# Mutating a nanobody against a staphylococcal DUF960 protein

The target was a DUF960 domain-containing protein from Staphylococcaceae, possibly a single domain of a longer chain.

Target sequence: MKKFTTKTINHLVPKNVQSTLFSLVEKREIEYSRLFNKKPDYLSVFSLKILPNEIKIIFTQEDPEFNQIMTIKNSEYFAIDKIYIFRDDKSDDSFLTMLTPEEY

Starting nanobody sequence: EVQLVESGGGLVQPGGSLRLSCVGSGRILRIRSMGWYRQAPGQEPEFLARITFLGGTDYADSVKGRFTISRDLAKSTVYLQMDYLKPEDTAVYYCNAELFTRGSEAWGQGTQVTVSS

Structure prediction before any mutation:
Amino acid sequence: MKKFTTKTINHLVPKNVQSTLFSLVEKREIEYSRLFNKKPDYLSVFSLKILPNEIKIIFTQEDPEFNQIMTIKNSEYFAIDKIYIFRDDKSDDSFLTMLTPEEY
Amino acid sequence: EVQLVESGGGLVQPGGSLRLSCVGSGRILRIRSMGWYRQAPGQEPEFLARITFLGGTDYADSVKGRFTISRDLAKSTVYLQMDYLKPEDTAVYYCNAELFTRGSEAWGQGTQVTVSS
Repeated sequence: MKKFTTKTINHLVPKNVQSTLFSLVEKREIEYSRLFNKKPDYLSVFSLKILPNEIKIIFTQEDPEFNQIMTIKNSEYFAIDKIYIFRDDKSDDSFLTMLTPEEY
Repeated sequence: EVQLVESGGGLVQPGGSLRLSCVGSGRILRIRSMGWYRQAPGQEPEFLARITFLGGTDYADSVKGRFTISRDLAKSTVYLQMDYLKPEDTAVYYCNAELFTRGSEAWGQGTQVTVSS
């Protein structure tokens, strides 16, 4: 899928974190579609707890309900603890947009 | 379930101004865009203005320069500022939300705007 970020995301969130969150959404899309032959929720919510050497990521969707918790290595602090990724299917191509809740 | 409630309609003289409000409630994170349509008796519904969840705006040619759409994200509210109103602007004005679910939308109940001396 095509991927877009806001200026705030692009400026404040490390690129490896951006790539990880997009990959989690794409994996969710593939796995859910294989099981149920339909798309999962278009809204993905990421709650982040940034620690000295790691980030705890809580990935949730509301409908259908989904929750996944994981940890990744991290050496950089950034001042964002919640991120949205929306899948937009209105055009011929689906695309993902990453933004903060305040930008919604 | 997204609910929309319009307000701000009424009677105004030609050349006057009104500001319409549309408050969204319920599952508002389902909204891709919000906008305004109007319908006068015996007429087809007419698109007026739309604002997307990223803040992009679009206007019908008939109202460009006179109508302005805006939003207050904290209040889940979209506004239509209508200036230099004409008798031809008399209609019921409807708030609309396009949802991220394809083919899904929500409508308000409508608010009457009457432009008459």

Numbering runs sequentially along each chain and follows no antibody scheme. The site comprised the target's strand residues L43, Y84, F86, R87, D88, T97 and L99, loop residues Y42, E62, D63, D89, K90 and Y104, and helical E102 and E103. All structures were computed, and every effect on binding is a prediction from the modelled interface rather than a measurement. Each candidate was built on the best design so far and compared with it, beginning with the starting nanobody.

## R27S+T101L

R27S+T101L was predicted to weaken binding. In CDR1, R27 had formed salt bridges with the target's E62 and D63, which serine cannot replace, while T101 in CDR3 only grazed target Y42. The candidate could not be placed reliably; the lost charge is a plausible cause.

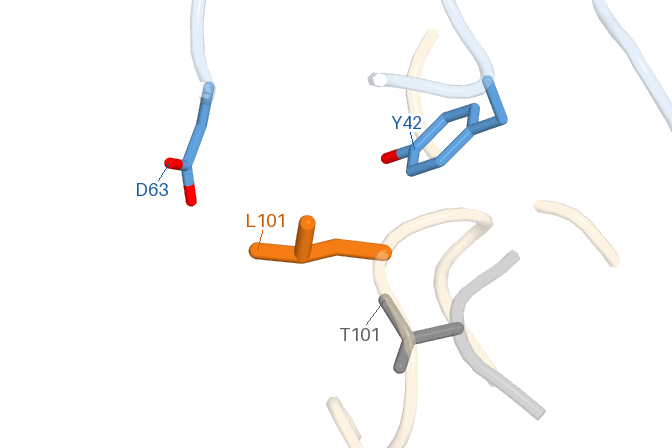
T101L beside target Y42 and D63, with the old side chain gray, the new one orange and target residues blue, as in all close-ups. Only one of the repeated predictions is pictured each time, with dashes for its possible hydrogen bonds; the text follows the consensus of the predictions, so the two can differ.

## F100S+R102L

With F100S+R102L, the nanobody was predicted to bind worse. CDR3's F100 had rested against target Y42, F86 and D88, and R102 had touched target D89 and hydrogen-bonded to its backbone. No dependable pose emerged, perhaps because serine left the aromatic patch uncovered.

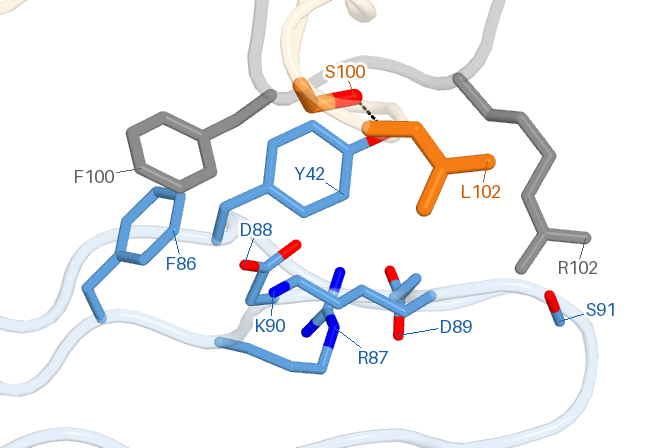
F100S+R102L with target Y42, F86, D88 and D89.

## L29N+R30K

L29N+R30K was expected to hurt. In CDR1, L29 had nestled against target L43, Y84 and Y104, a greasy surface for a polar asparagine. R30 had paired with target D41 and E62 and both stacked against and hydrogen-bonded to Y42. Lysine keeps the charge without the flat guanidinium, but the uncertain pose left the cause unresolved.

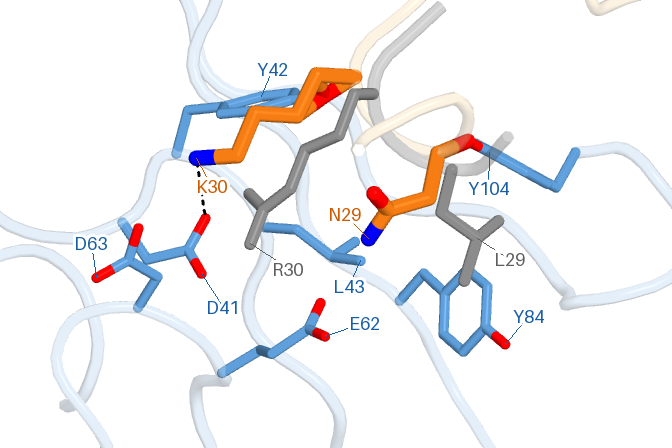
L29N+R30K among target D41, Y42, L43, E62, Y84 and Y104.

## R30L+R32Q

Removing two CDR1 charges through R30L+R32Q was predicted to diminish binding. R32 had lain against target D88 and K90, attracted by the first and close to the like charge of the second. Neither replacement could sustain the arginines' salt bridges, which may explain why no convincing complex formed.

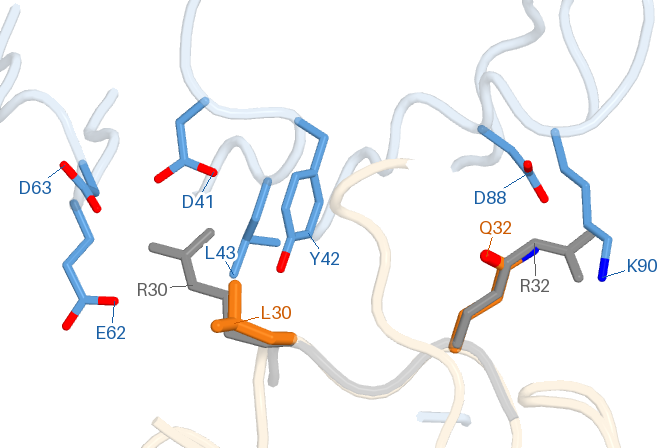
R30L+R32Q laid onto the earlier pose, near target D41, Y42, E62, D88 and K90.

## R27Q+F100W

The R27Q+F100W candidate was predicted to bind worse. Glutamine removed the charge facing target E62 and D63, and tryptophan brought a larger ring to the position beside target Y42 and F86. Lost attraction or crowding could be responsible, but the placement was too doubtful to tell.

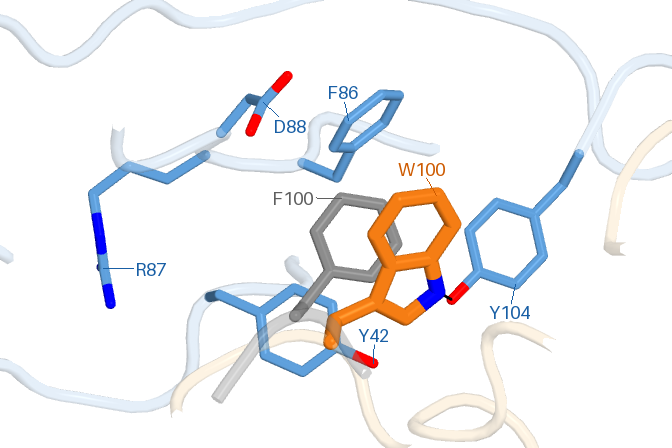
F100W beside target Y42, F86 and D88.

## L29F+E98R

L29F+E98R was predicted to weaken binding. CDR3's E98 had formed a salt bridge with target K90, so arginine would set like charges together. Phenylalanine also asked for more room than leucine against target L43, Y84 and Y104. Neither effect could be checked in a trustworthy pose.

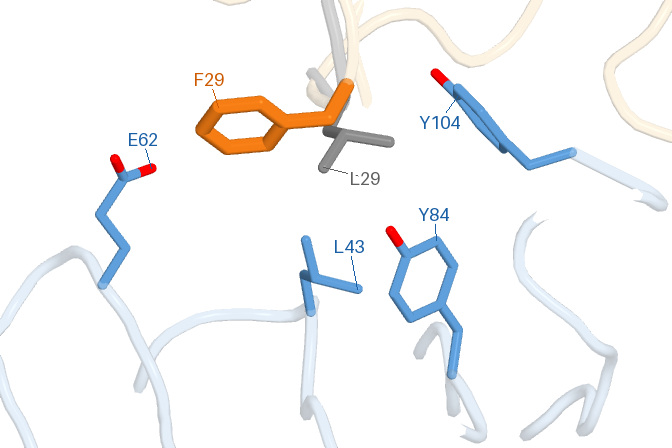
L29F laid onto the earlier pose, near target L43, Y84 and Y104.

## R30L+E98D

R30L+E98D was also expected to hurt, and the binding mode became uncertain. Leucine could not reproduce R30's polar bonds to target D41, Y42 and E62. Aspartate preserved E98's charge, though its shorter side chain might not reach target K90.

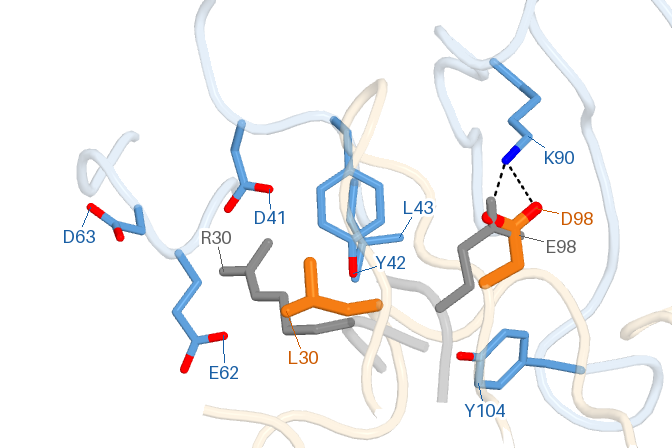
R30L+E98D with target D41, Y42, E62 and K90.

## L54I+F100I

For L54I+F100I, the prediction was weaker binding. L54 in CDR2 had leaned on target T97, and F100 on target Y42 and F86. The nanobody found no secure position although both residues stayed hydrophobic, suggesting that shape mattered in at least one place.

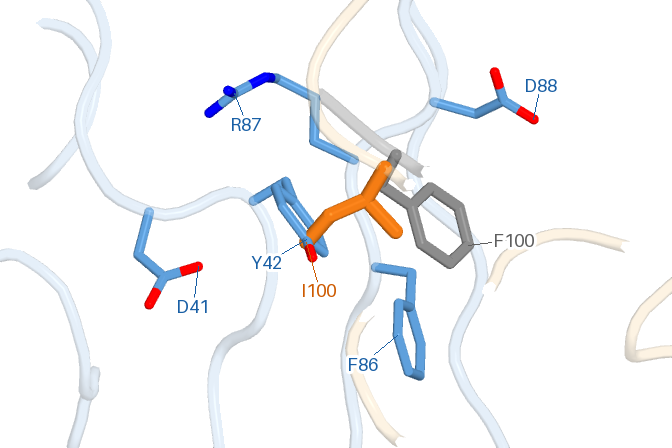
F100I laid onto the earlier pose, beside target Y42, F86 and D88.

## R32V+R102N

R32V+R102N was predicted to diminish binding. Valine could offer target D88 no polar partner in place of R32, and asparagine had less reach than R102 toward the backbone of target D89. This may have loosened the hold on that loop, though the modelled arrangement was unreliable.

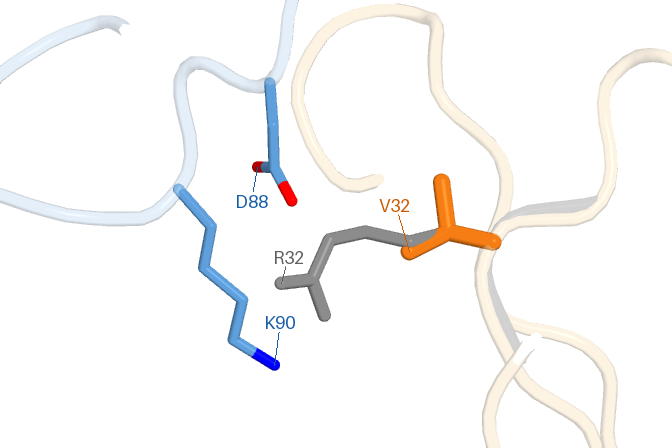
R32V laid onto the earlier pose, facing target D88 and K90.

## R30Q+I31V

The CDR1 pair R30Q+I31V was predicted to bind worse, with no well-defined pose. I31 had hydrogen-bonded to target Y104 through its backbone, which valine could in principle still do. Losing R30's charge near target D41 and E62 was a possible cause, as was a change in loop shape.

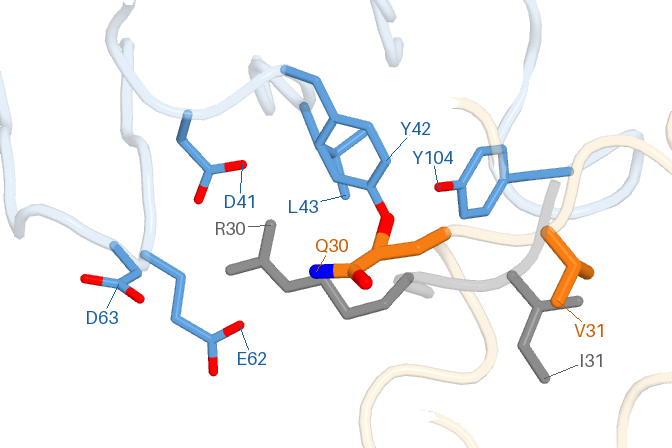
R30Q+I31V near target D41, Y42, E62 and Y104.

## G56S+R102L

G56S+R102L was predicted to boost binding greatly, and both mutations were carried forward. Position 56 in CDR2 made no stable target contact as glycine or serine. L102 stayed against target D89 but gave up arginine's hydrogen bond, so the contacts did not explain the gain. Serine may have steadied CDR2, or leucine may have suited the neighborhood of positively charged target K90. R102L had also been in the weaker candidate with F100S, and neither mutation can take sole credit here.

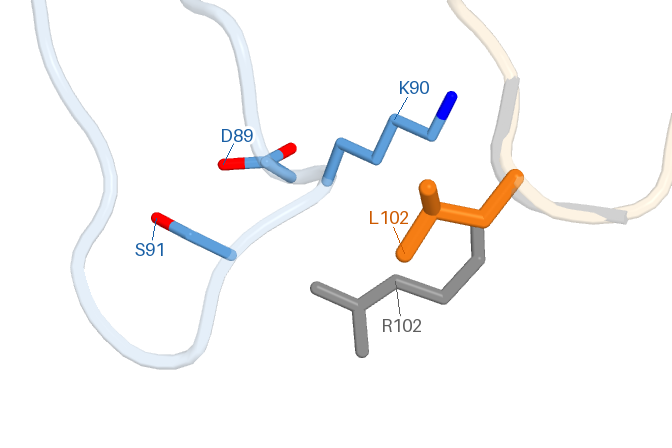
R102L beside target D89, K90 and S91.

## R32H+L99F

Adding R32H+L99F was predicted to strengthen binding by a wide margin, making this the best design so far. H32 replaced the salt bridge to target D88 with a hydrogen bond and still lay against target K90. A largely neutral histidine plausibly satisfied the acid without repelling the lysine. In CDR3, the nanobody's L99 had lacked a lasting contact, whereas F99 hydrogen-bonded to target K90 through its backbone, perhaps reflecting a shifted loop. E98 lost its packing against that lysine but retained the salt bridge. The two mutations' contributions were not separated.

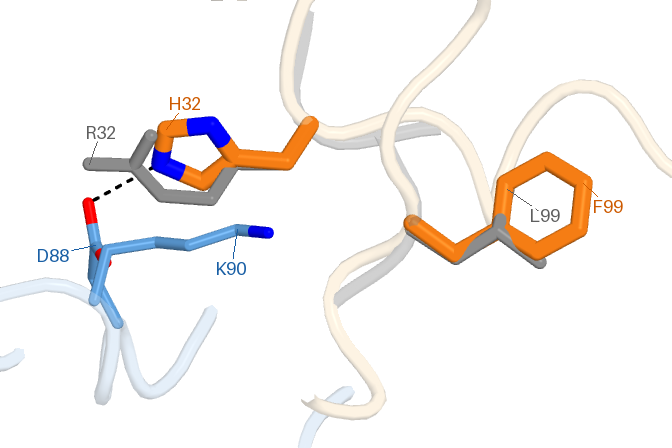
R32H+L99F with target D88 and K90.

## L29I+R30Y

L29I+R30Y was predicted to bind far worse. By now, R30's contact was a hydrogen bond to target Y42, while L29 still sat against target L43, Y84 and Y104. Isoleucine's branching near the backbone or tyrosine's rigid ring may have disturbed CDR1, but no credible pose showed how.

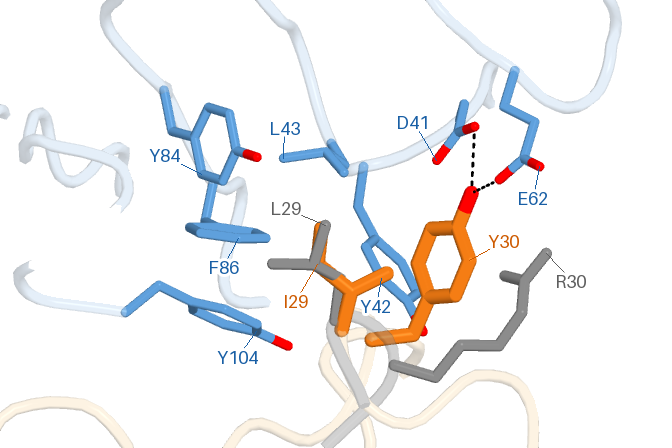
L29I+R30Y among target Y42, L43, Y84 and Y104.

## L29N+F53Y

L29N+F53Y was predicted to leave binding about the same, and was not kept. N29 still touched target L43, but traded packing on Y84 and Y104 for a backbone hydrogen bond to Y104. In CDR2, F53 had contacted target F86 and Y104. Y53 kept Y104, left F86, and both packed against and hydrogen-bonded to target D88 and T97, as its added hydroxyl allows.

Elsewhere, R27 regained its salt bridge with target D63 and F100 touched target D88, while L54 and L102 lost their packing on target T97 and D89, respectively. Gains and losses may simply have cancelled.

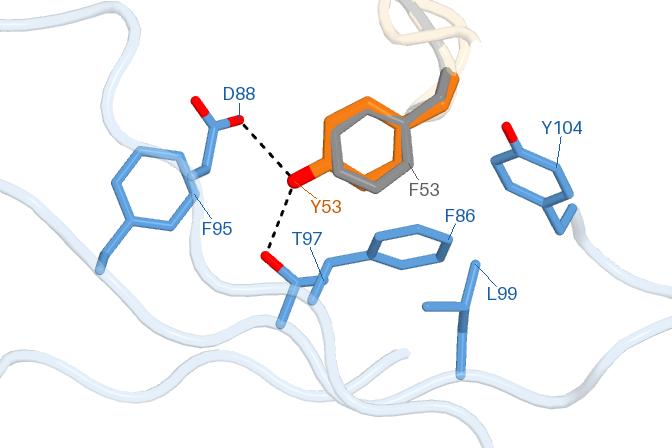
F53Y near target F86, D88, T97 and Y104.

## F100P+L102T

F100P+L102T was expected to hurt badly. Proline removed the ring lying against target Y42 and F86 and would constrain the CDR3 backbone. Threonine offered less hydrophobic surface than L102, which now touched target D89 and K90. Either could explain the lack of a clear binding mode.

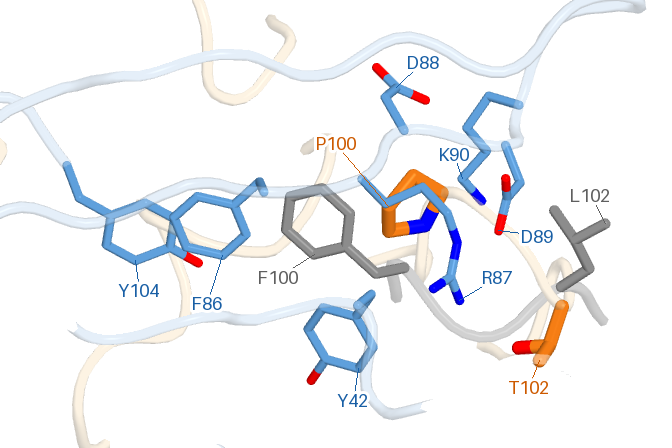
F100P+L102T laid onto the earlier pose, near target Y42, F86, D89 and K90.

## I28N+L102N

A large loss of binding was predicted for I28N+L102N, which could not be positioned with confidence. CDR1's I28 had bonded to target Y104 through its backbone, so any harm there was probably indirect, through loop shape. At 102, asparagine may have packed poorly against target D89 and K90.

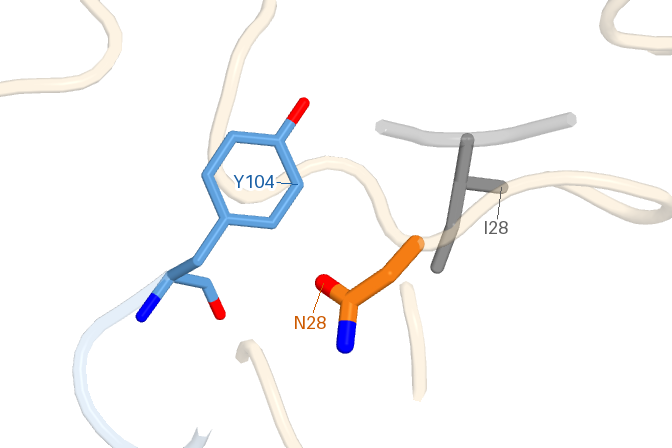
I28N laid onto the earlier pose, beside target Y104.

## L29Y+F100A

L29Y+F100A was predicted to weaken binding sharply, and the nanobody adopted a different pose. Y29 left target L43, Y84 and Y104 and merely brushed E62. A100 lost target F86 and only skimmed Y42 and D63. Enlarging one hydrophobic anchor while truncating the other probably undermined the original fit.

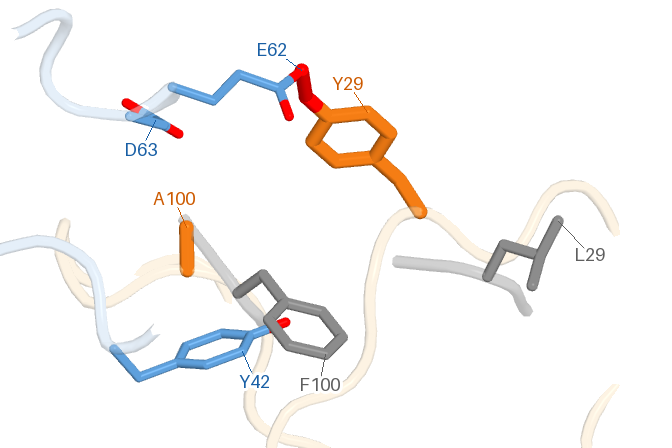
L29Y+F100A near target Y42, E62 and D63, with the old binder laid onto the new pose.

## R32H+G56S+L99F+R102L

The best design overall carried R32H+G56S+L99F+R102L. It was predicted to bind far better than the start, although its modelled interface was only moderately confident.

Final sequence: EVQLVESGGGLVQPGGSLRLSCVGSGRILRIHSMGWYRQAPGQEPEFLARITFLGSTDYADSVKGRFTISRDLAKSTVYLQMDYLKPEDTAVYYCNAEFFTLGSEAWGQGTQVTVSS

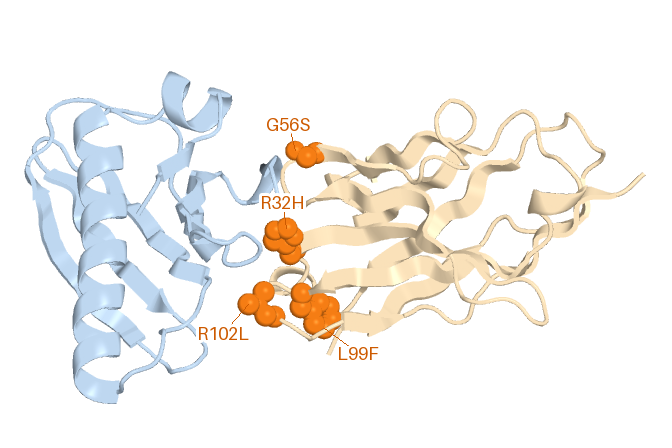
The final complex, with the target pale blue, the nanobody pale orange and side chains differing from the start shown as orange spheres.

## What the target wants

Because mutations came in pairs, these preferences are inferences. The predictions favored hydrophobic cover for the target's exposed aromatics: nanobody L29 against L43, Y84 and Y104, F53 against F86 and Y104, and F100 against Y42 and F86. Target Y104 also engaged the backbones of nanobody I28 and I31 and, along with target E103, the framework's L73. Nanobody L54 covered target T97.

Polar contacts bordered this core, with nanobody R27 paired to target E62, R30 bonded to target Y42 and E98 paired to target K90. Along the target's D88 to K90 stretch, the predictions favored nanobody H32, F99 and L102, in a design also carrying S56. This suggests offering a hydrogen bond and packing surface there, without a positive charge next to the lysine.

The predictions argued for caution in replacing R27, R30, E98 or F100, since every candidate that did so was expected to bind worse. The same held for valine or glutamine at 32, small polar residues at 102, and aromatic rings or isoleucine at 29. Asparagine at 29 was tolerated alongside Y53, but with no predicted gain.